# Designing a nanobody against a BolA family regulator

The target is a BolA family transcriptional regulator from Gammaproteobacteria.

Target sequence: MTADEIKALLEAGIPDAEIHVEGEGSKYTVTVVTDRFEGMRPVAKQQLVYGPLNPHIATGEIHAVSMRTLTREEWRKIKLFS

Starting nanobody, numbered sequentially rather than by an antibody scheme: QVQLQESGGGLVQPGGSLRLSCSASGSVPSIIAMGWYRQALGKQRELVANIEKDGTLIYIDSVKGRFTISRDNAKNMVYLQMNSLKPEDTAVYFCNAWKENPRKGGLETNYWGQGTQVTVSS

Folding the sequences together gives this model.
Amino acid sequence: MTADEIKALLEAGIPDAEIHVEGEGSKYTVTVVTDRFEGMRPVAKQQLVYGPLNPHIATGEIHAVSMRTLTREEWRKIKLFS
Amino acid sequence: QVQLQESGGGLVQPGGSLRLSCSASGSVPSIIAMGWYRQALGKQRELVANIEKDGTLIYIDSVKGRFTISRDNAKNMVYLQMNSLKPEDTAVYFCNAWKENPRKGGLETNYWGQGTQVTVSS
């Protein structure tokens, strides 16, 4: 799968989120930015992101995913240092 | 890196019990959650139970009251006690761990074991 295809899956599954995808082949890093994460426990945030990707992980199209699950405030702070 | 090794799967009759074990090695202090997922034939992998670093336990509704996740921090082990097993619990069970790196903007990396088969059949 391409990074653009993964981004589209995440945008469809989490419509109010800002999505950034890095990587190629079957290994990807995704950054998901939404205030929906506020107050969520880690596993809930992970499942929100993992859910749209899960069918493609099962088929092997996506082998490994690393993620950042950020509120917009957290994202703003990170962007200042990129 | 984190490496995970499962054991304890097998064939059991309905109503029976099994205890799954998962051994973690490597960058263990960075682990923020460990748990169990399962994948039945032709289905997607689903969460079963999760234990967070602070001790919070999470179960899916279909296993509440029947399955118990626990942790032995001294041995870096996580266990899933499965009681009152049903045919619909038949699946490959995977140990799972999430590692966090706060110095990389909270980057979380997911690790899987190889899986252990649980078959519940009369």
């Amino acid at each position: 799968m391409t990074a653009d295809e993964i981004k589209a899956l995440l945008e469809a599954g989490i419509p109010d989120a800002e999505i950034h995808v890095e990587g190629e082949g079957s290994k990807y890093t995704v950054t998901v930015v939404t205030d929906r994460f506020e107050g969520m426990r880690p596993v809930a945030k992970q499942q929100l992101v993992y859910g749209p990707l899960n069918p493609h992980i099962a088929t092997g199209e996506i082998h490994a995913v690393s993620m950042r699950t950020l509120t917009r405030e957290e994202w703003r702070k990170i962007k200042l240092f990129s | 890196q984190v490496q995970l090794q499962e054991s304890g799967g097998g064939l059991v009759q309905p109503g029976g019990s099994l205890r799954l074990s998962c051994s973690a090695s490597g960058s263990v202090p960075s682990i923020i959650a460990m748990g169990w997922y399962r994948q039945a034939l032709g289905k997607q992998r689903e969460l079963v139970a999760n234990i967070e670093k602070d001790g919070t336990l999470i179960y899916i509704d279909s296993v509440k009251g029947r399955f118990t996740i626990s942790r032995d921090n001294a041995k870096n082990m996580v266990y899933l006690q499965m009681n009152s097993l049903k045919p619909e619990d038949t699946a490959v069970y995977f140990c799972n761990a999430w590692k966090e790196n706060p110095r990389k903007g909270g980057l979380e990396t997911n690790y899987w074991g190889q899986g252990t088969q649980v078959t519940v059949s009369s």

All structures and binding outcomes here are computed predictions, not measurements.

## 1. Candidate E52Q

Does E52Q, in the binder's CDR2, represent an improvement in predicted binding?

Result: No, a regression. The binder's Glu52 forms a salt bridge with Arg41, in a target loop, and rests against that residue and Pro42. Glutamine is similar in size but uncharged, and the candidate cannot be placed reliably on the target. The negative charge probably matters, so Glu52 stays.

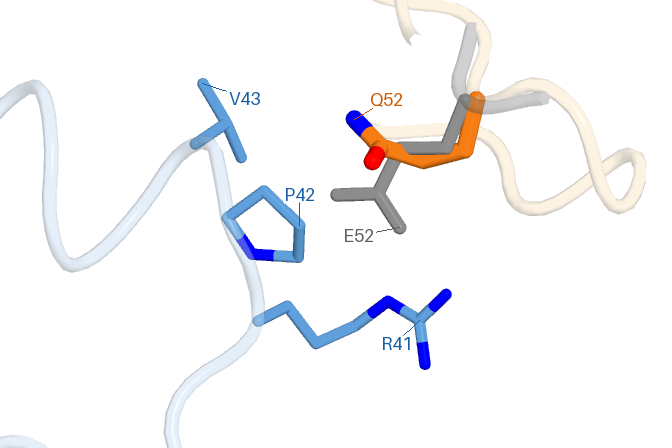
E52Q overlaid on the parent's pose near Arg41, Pro42 and Val43, with the old side chain gray, the new one orange and target residues blue. Dashes in these pictures mark polar contacts in a single prediction; the discussion ignores those that don't recur across predictions.

## 2. Candidate T56Y

How would T56Y, also in CDR2, change the modelled interaction?

Result: It would strengthen it. Thr56 touches and hydrogen-bonds to the target's Arg41. Tyrosine keeps the contact without the bond, while the binder's Glu52 gains a hydrogen bond to the target's Val43 backbone. An aromatic ring plausibly suits arginine's flat, charged end. This candidate becomes the parent sequence.

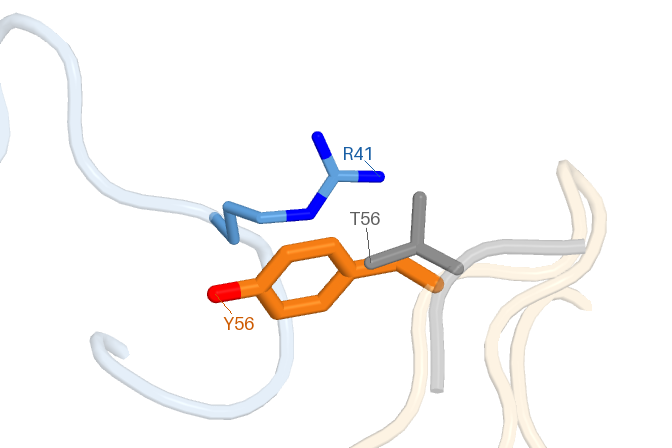
T56Y beside the target's Arg41.

## 3. Candidate G106S/E108D

Can you tell whether G106S/E108D, in CDR3, improves or worsens predicted binding?

Result: It worsens it. Ser106, like glycine, only grazes the target's Met67 and Arg68. The shorter Asp108 keeps glutamate's backbone pairing with Met67 but loses its hydrogen bond to the target's Gln46. The binder's Asn110 gains contact with the target's Tyr50. Neither substitution can be blamed individually.

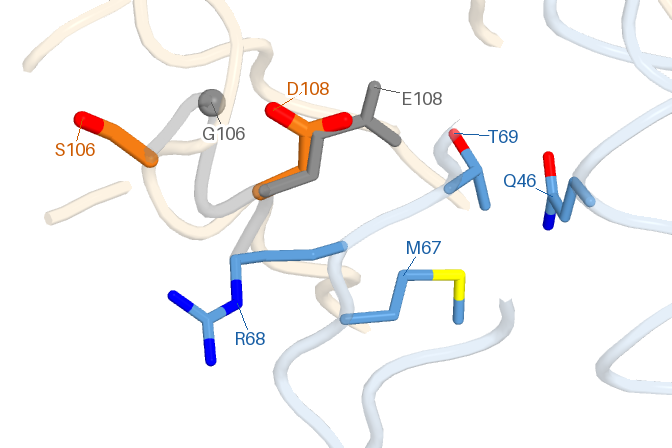
G106S/E108D with the target's Gln46, Met67, Arg68 and Thr69.

## 4. Candidate Y56R

Is Y56R, in CDR2, expected to leave binding better or worse than in the parent sequence?

Result: Worse. Arg56 still lies against the target's Arg41, but now positive charges meet, and repulsion is a likely cause. The binder's Glu52 also loses its bond to the Val43 backbone, and framework Leu47 loses contact with the target's Gln47.

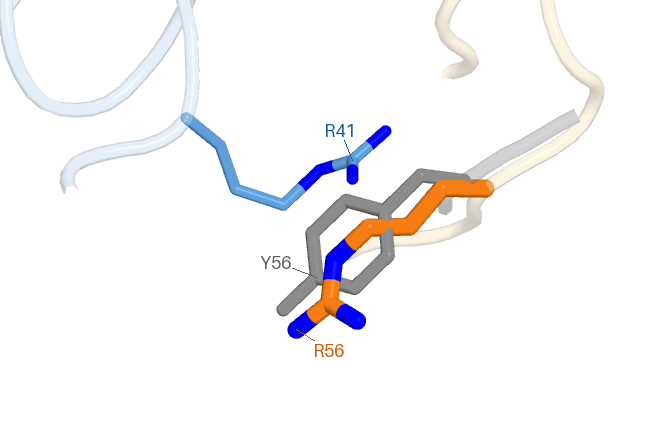
Y56R beside the target's Arg41.

## 5. Candidate L107F

True or false: compared with the parent sequence, L107F in CDR3 changes predicted binding very little?

Result: False; it deteriorates. Leu107 lies across Ser66, Met67 and Arg68 on a target strand. Phenylalanine keeps these contacts and also reaches the target's Thr29, so the contacts alone do not explain the decline.

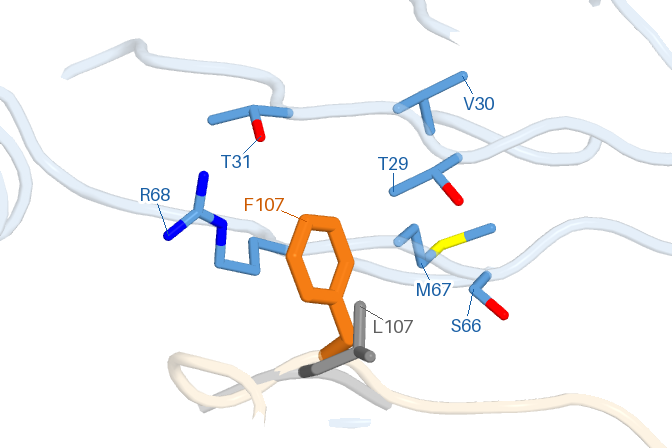
L107F with the target's Thr29, Ser66, Met67 and Arg68.

## 6. Candidate E52V/Y56E

Does the CDR2 candidate E52V/Y56E improve predicted binding?

Result: No, it is a large regression. No dependable pose emerges. Valine cannot reproduce Glu52's salt bridge to the target's Arg41 or its bond to the Val43 backbone, and Glu56 removes the ring beside Arg41. Moving the negative charge to position 56 apparently does not compensate.

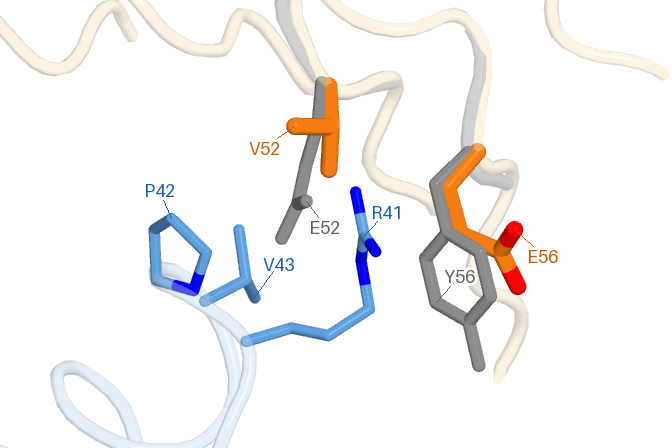
E52V/Y56E overlaid on the parent's pose near the target's Arg41, Pro42 and Val43.

## 7. Candidate I58T

How would I58T, in CDR2, change the modelled interaction?

Result: It likely wouldn't change it. Ile58 makes a hydrophobic contact with Val43 on a target helix, which the smaller, more polar threonine only brushes. That contact seems to contribute little. The parent sequence keeps isoleucine.

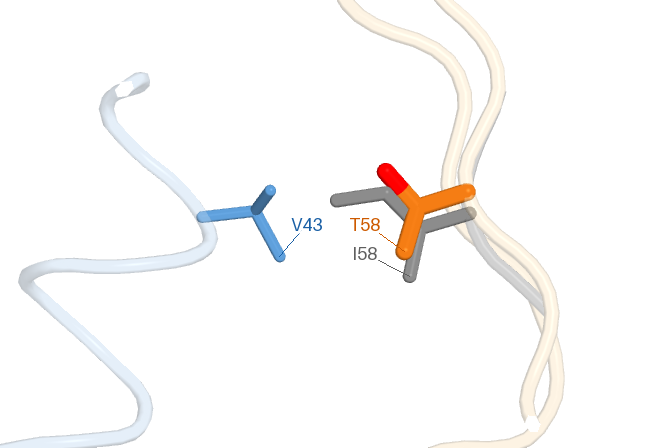
I58T beside the target's Val43.

## 8. Candidate Y56E/G105I/E108V

Does Y56E/G105I/E108V, spanning CDR2 and CDR3, improve or worsen predicted binding?

Result: It worsens it. Glu56 adds a salt bridge to the target's Arg41, although the binder's Glu52 no longer nestles against that residue. Ile105 takes over from the binder's Lys104 in backbone bonding to the target's Arg68. Val108 pairs with and touches the target's Met67 but cannot bond to Gln46. Even with new hydrogen bonds to the target's Val65 and Tyr50, the combination falls short, and the cause is not isolated.

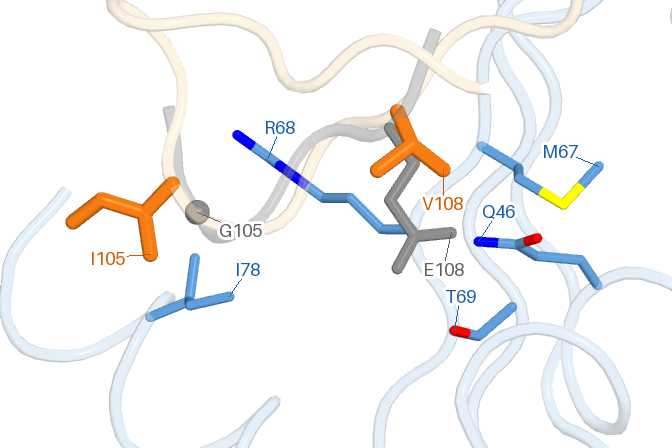
G105I and E108V with the target's Gln46, Met67 and Arg68.

## 9. Candidate W98L/E108T/N110L

Is the CDR3 candidate W98L/E108T/N110L expected to bind better or worse than the parent sequence?

Result: Far better. Trp98 hydrogen-bonds to the target's Gln46 and touches Tyr50 and Met67; the smaller Leu98 instead sits against Pro42 and Gln46. Leu110 settles onto Gln46 and Tyr50, where asparagine made little contact. Thr108 gives up glutamate's bond to Gln46 but keeps the backbone pairing with Met67 and adds a side-chain bond to that backbone. In CDR1, Ile32 now meets the target's Pro42.

Nonpolar contact may suit this helical face better than the former hydrogen bonds, though no substitution earns the credit alone. All three enter the parent sequence.

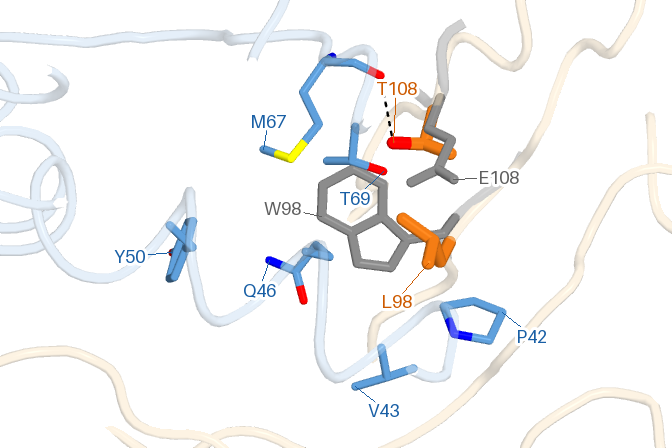
W98L and E108T with the target's Pro42, Gln46, Tyr50 and Met67.

## 10. Candidate T109V/L110T

True or false: T109V/L110T, in CDR3, makes little difference to predicted binding?

Result: False; it deteriorates. Val109 touches the target's Ser66 but lacks the hydroxyl with which threonine bonded to it. Thr110 keeps leucine's contact with the target's Tyr50 but not with Gln46. Either loss could be responsible.

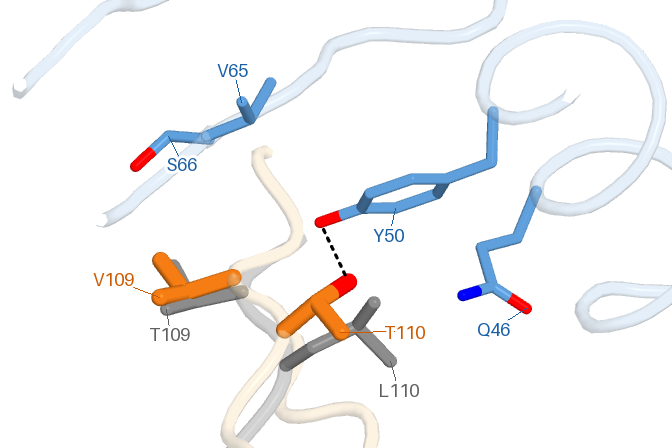
T109V/L110T with the target's Gln46, Tyr50 and Ser66.

## 11. Candidate G105W/G106Y

Does G105W/G106Y, in CDR3, represent an improvement in predicted binding?

Result: No, a regression. Both glycines only skim the target. Trp105 reaches its Ile78 and replaces the binder's Lys104 in bonding to Arg68, while Tyr106 meets the target's Leu70, Glu74 and Ile78. The added contact does not explain the decline; perhaps these bulky rings strain the loop.

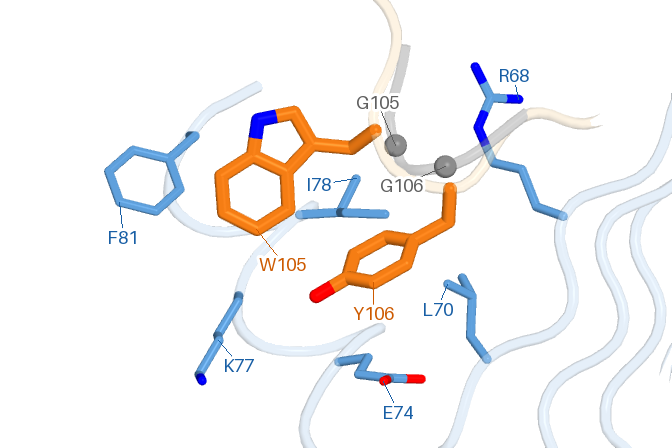
G105W/G106Y with the target's Arg68, Leu70, Glu74 and Ile78.

## 12. Candidate D54N/L98F

How would D54N/L98F, spanning CDR2 and CDR3, change the modelled interaction?

Result: It would weaken it greatly. Neutral Asn54 loses aspartate's salt bridge to the target's Arg41. The larger Phe98 keeps contact with the target's Gln46 but trades Pro42 for Val43, and framework Tyr37 loses a hydrogen bond to the target's Gln47. Lost charge and added bulk are both plausible causes.

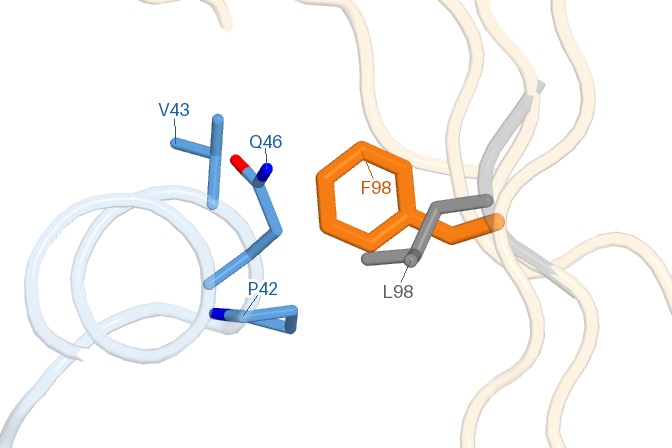
L98F with the target's Pro42, Val43 and Gln46.

## 13. Candidate L107F

With the parent sequence's CDR3 now altered, does L107F improve or worsen predicted binding?

Result: It worsens it again. Phenylalanine once more adds the target's Thr29 to leucine's contacts with Ser66, Met67 and Arg68. This time the binder's Tyr37 gains contact with the target's Tyr50, and Lys104 loses its backbone bond to Arg68. The repeated outcome suggests that leucine fits this strand better than a rigid ring.

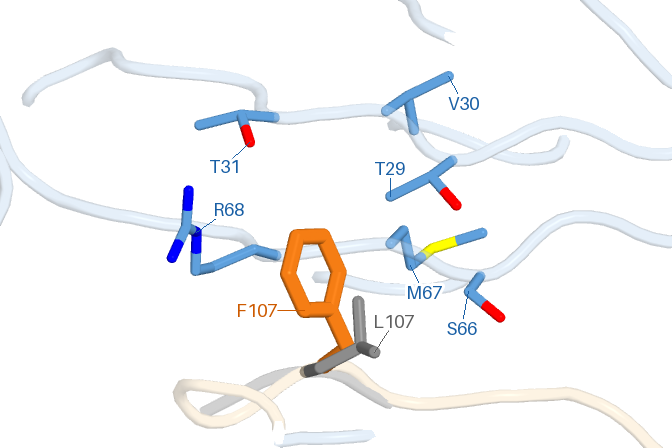
L107F with the target's Thr29, Ser66, Met67 and Arg68.

## 14. Candidate A33G/G105P/L110D

Is A33G/G105P/L110D, spanning CDR1 and CDR3, expected to leave binding better or worse?

Result: Worse. Gly33 gives up alanine's faint contact with the target's Val43. Pro105 takes over the backbone bond to the target's Arg68, and the binder's Gly106 pairs with Thr69. Asp110 hydrogen-bonds to the target's Gln46 and Tyr50 but loses leucine's snug fit against Gln46, while framework Arg45 loses its bond to the target's Asn54. Placing a charge where leucine sat may be costly.

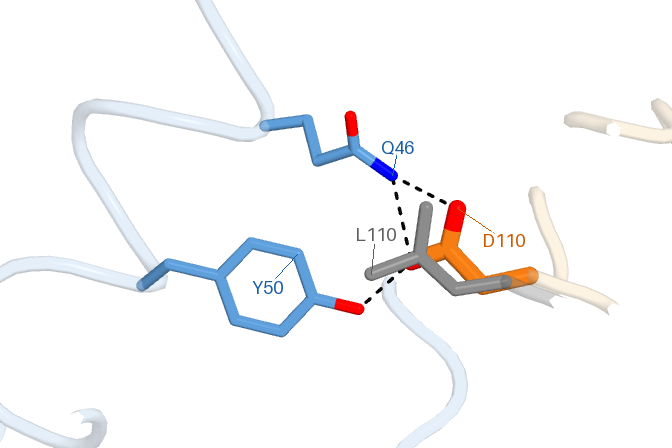
L110D with the target's Gln46 and Tyr50.

## 15. Candidate E52W/I58K/L98P

True or false: E52W/I58K/L98P, spanning CDR2 and CDR3, changes predicted binding very little?

Result: False; it deteriorates sharply. The candidate has no trustworthy pose, so its contacts are unknown. Trp52 removes an acid that paired with the target's Arg41, Lys58 puts a charge where isoleucine met Val43, and Pro98 replaces the leucine against Pro42 and Gln46. Any of these could disrupt the fit.

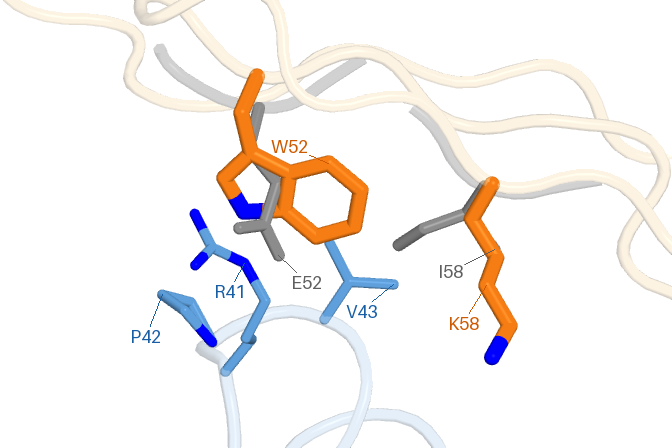
E52W and I58K overlaid on the parent's pose near the target's Arg41, Pro42 and Val43.

## 16. Candidate K104R/G105P/L110N

Does the CDR3 candidate K104R/G105P/L110N improve predicted binding?

Result: No, it is a regression. Arg104 loses lysine's backbone bond to the target's Arg68 and brings a like charge close to it. Pro105 only brushes Arg68, though the binder's Gly106 again pairs with the target's Thr69. Asn110 bonds to the target's Gln46 but loses Tyr50. Repulsion, the loss of leucine, or both may be responsible.

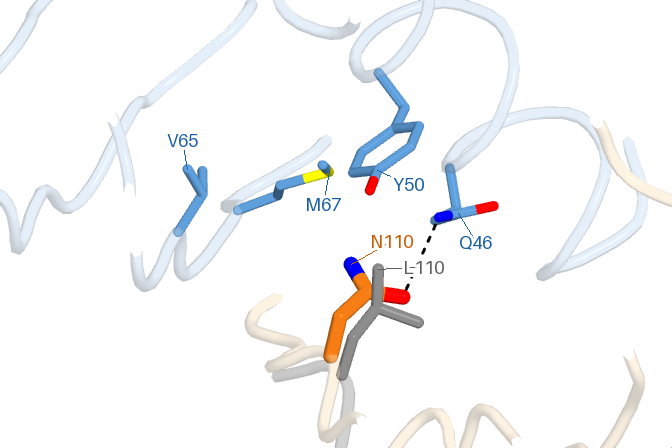
L110N with the target's Gln46 and Tyr50.

## 17. Candidate G105P/T109D

How would G105P/T109D, in CDR3, change the modelled interaction?

Result: It would strengthen it. Pro105 takes over Lys104's backbone bond to the target's Arg68, and Asp109 preserves threonine's hydrogen bond to Ser66. The binder's Gly106 pairs with the target's Thr69 and Leu98 gains Val43, while Leu107 loses contact with Met67.

Proline may steady the loop along the target strand. Its earlier setbacks both involved replacing Leu110, but its own contribution is never isolated. Both substitutions enter the parent sequence.

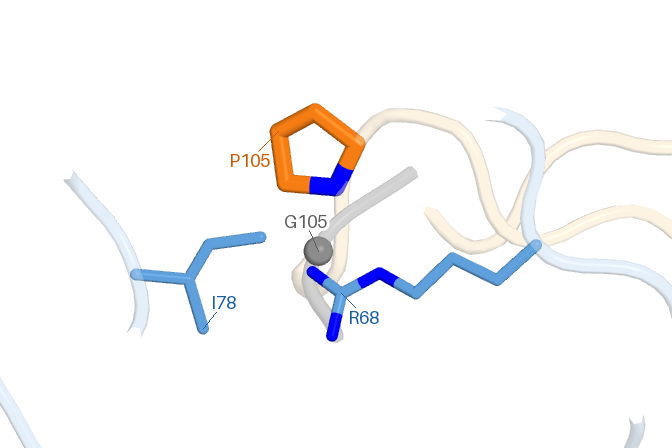
G105P with the target's Arg68 and Ile78.

## 18. Candidate E52D/K104G/G106L

Can you tell whether E52D/K104G/G106L, spanning CDR2 and CDR3, improves or worsens predicted binding?

Result: It worsens it greatly. Asp52 retains the salt bridge to the target's Arg41 but loses glutamate's close fit against Arg41, Pro42 and Val43, along with the Val43 backbone bond. Gly104, like lysine, hardly meets the target's Arg68. Leu106 touches the target's Leu70 and Glu74, but the backbone bonds to Thr69 and Arg68 disappear. Side-chain length at 52 and glycine at 106 may both matter.

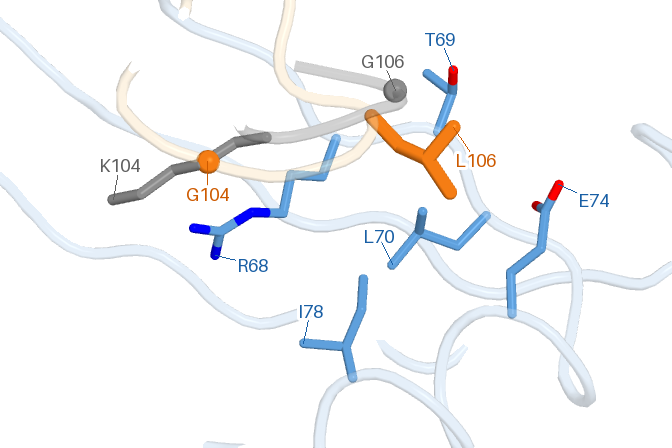
K104G and G106L with the target's Arg68, Thr69, Leu70 and Glu74.

## The final design

Candidate 17 is the best overall, carrying T56Y/W98L/G105P/E108T/T109D/N110L. It is predicted to bind far better than the starting nanobody, with moderate confidence in the modelled interface.

Final sequence: QVQLQESGGGLVQPGGSLRLSCSASGSVPSIIAMGWYRQALGKQRELVANIEKDGYLIYIDSVKGRFTISRDNAKNMVYLQMNSLKPEDTAVYFCNALKENPRKPGLTDLYWGQGTQVTVSS

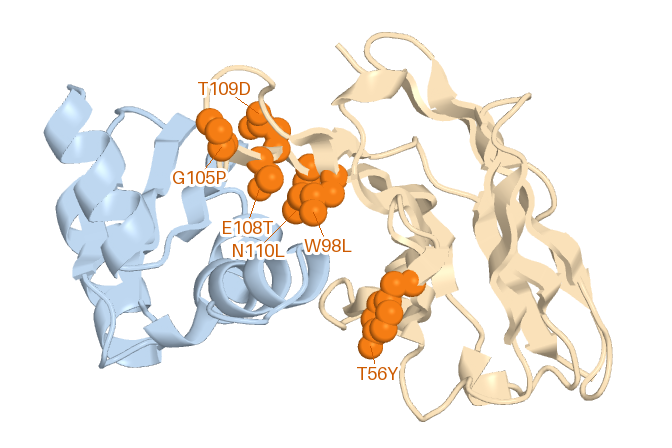
The final complex, with the target pale blue, the binder pale orange and side chains that differ from the start as orange spheres.

## What this target wants from a binder

Around the target's Arg41, the predictions favor acids at binder positions 52 and 54 and tyrosine at 56. Glutamate at 52 supplies both charge and reach to the Val43 backbone, and every candidate replacing it fares worse. Position 58 tolerates isoleucine or threonine.

On the helical face formed by the target's Pro42, Val43, Gln46 and Tyr50, they favor medium-sized hydrophobic side chains, namely leucines at binder positions 98 and 110. Framework residues Tyr37, Gln44, Arg45 and Leu47 also meet the target's helical surface, but are never varied.

Along the target strand from Ser66 to Thr69, they favor backbone hydrogen bonds from the binder's Pro105, Gly106 and Thr108, with leucine at 107 and a hydrogen-bonding side chain at 109.

The predictions argue against arginine at binder position 56 and phenylalanine at 107. Less certainly, because these changes come in combinations, they disfavor arginine at 104, bulk at 105 and 106, and polar residues at 110. Extra contacts alone are a poor guide to predicted binding.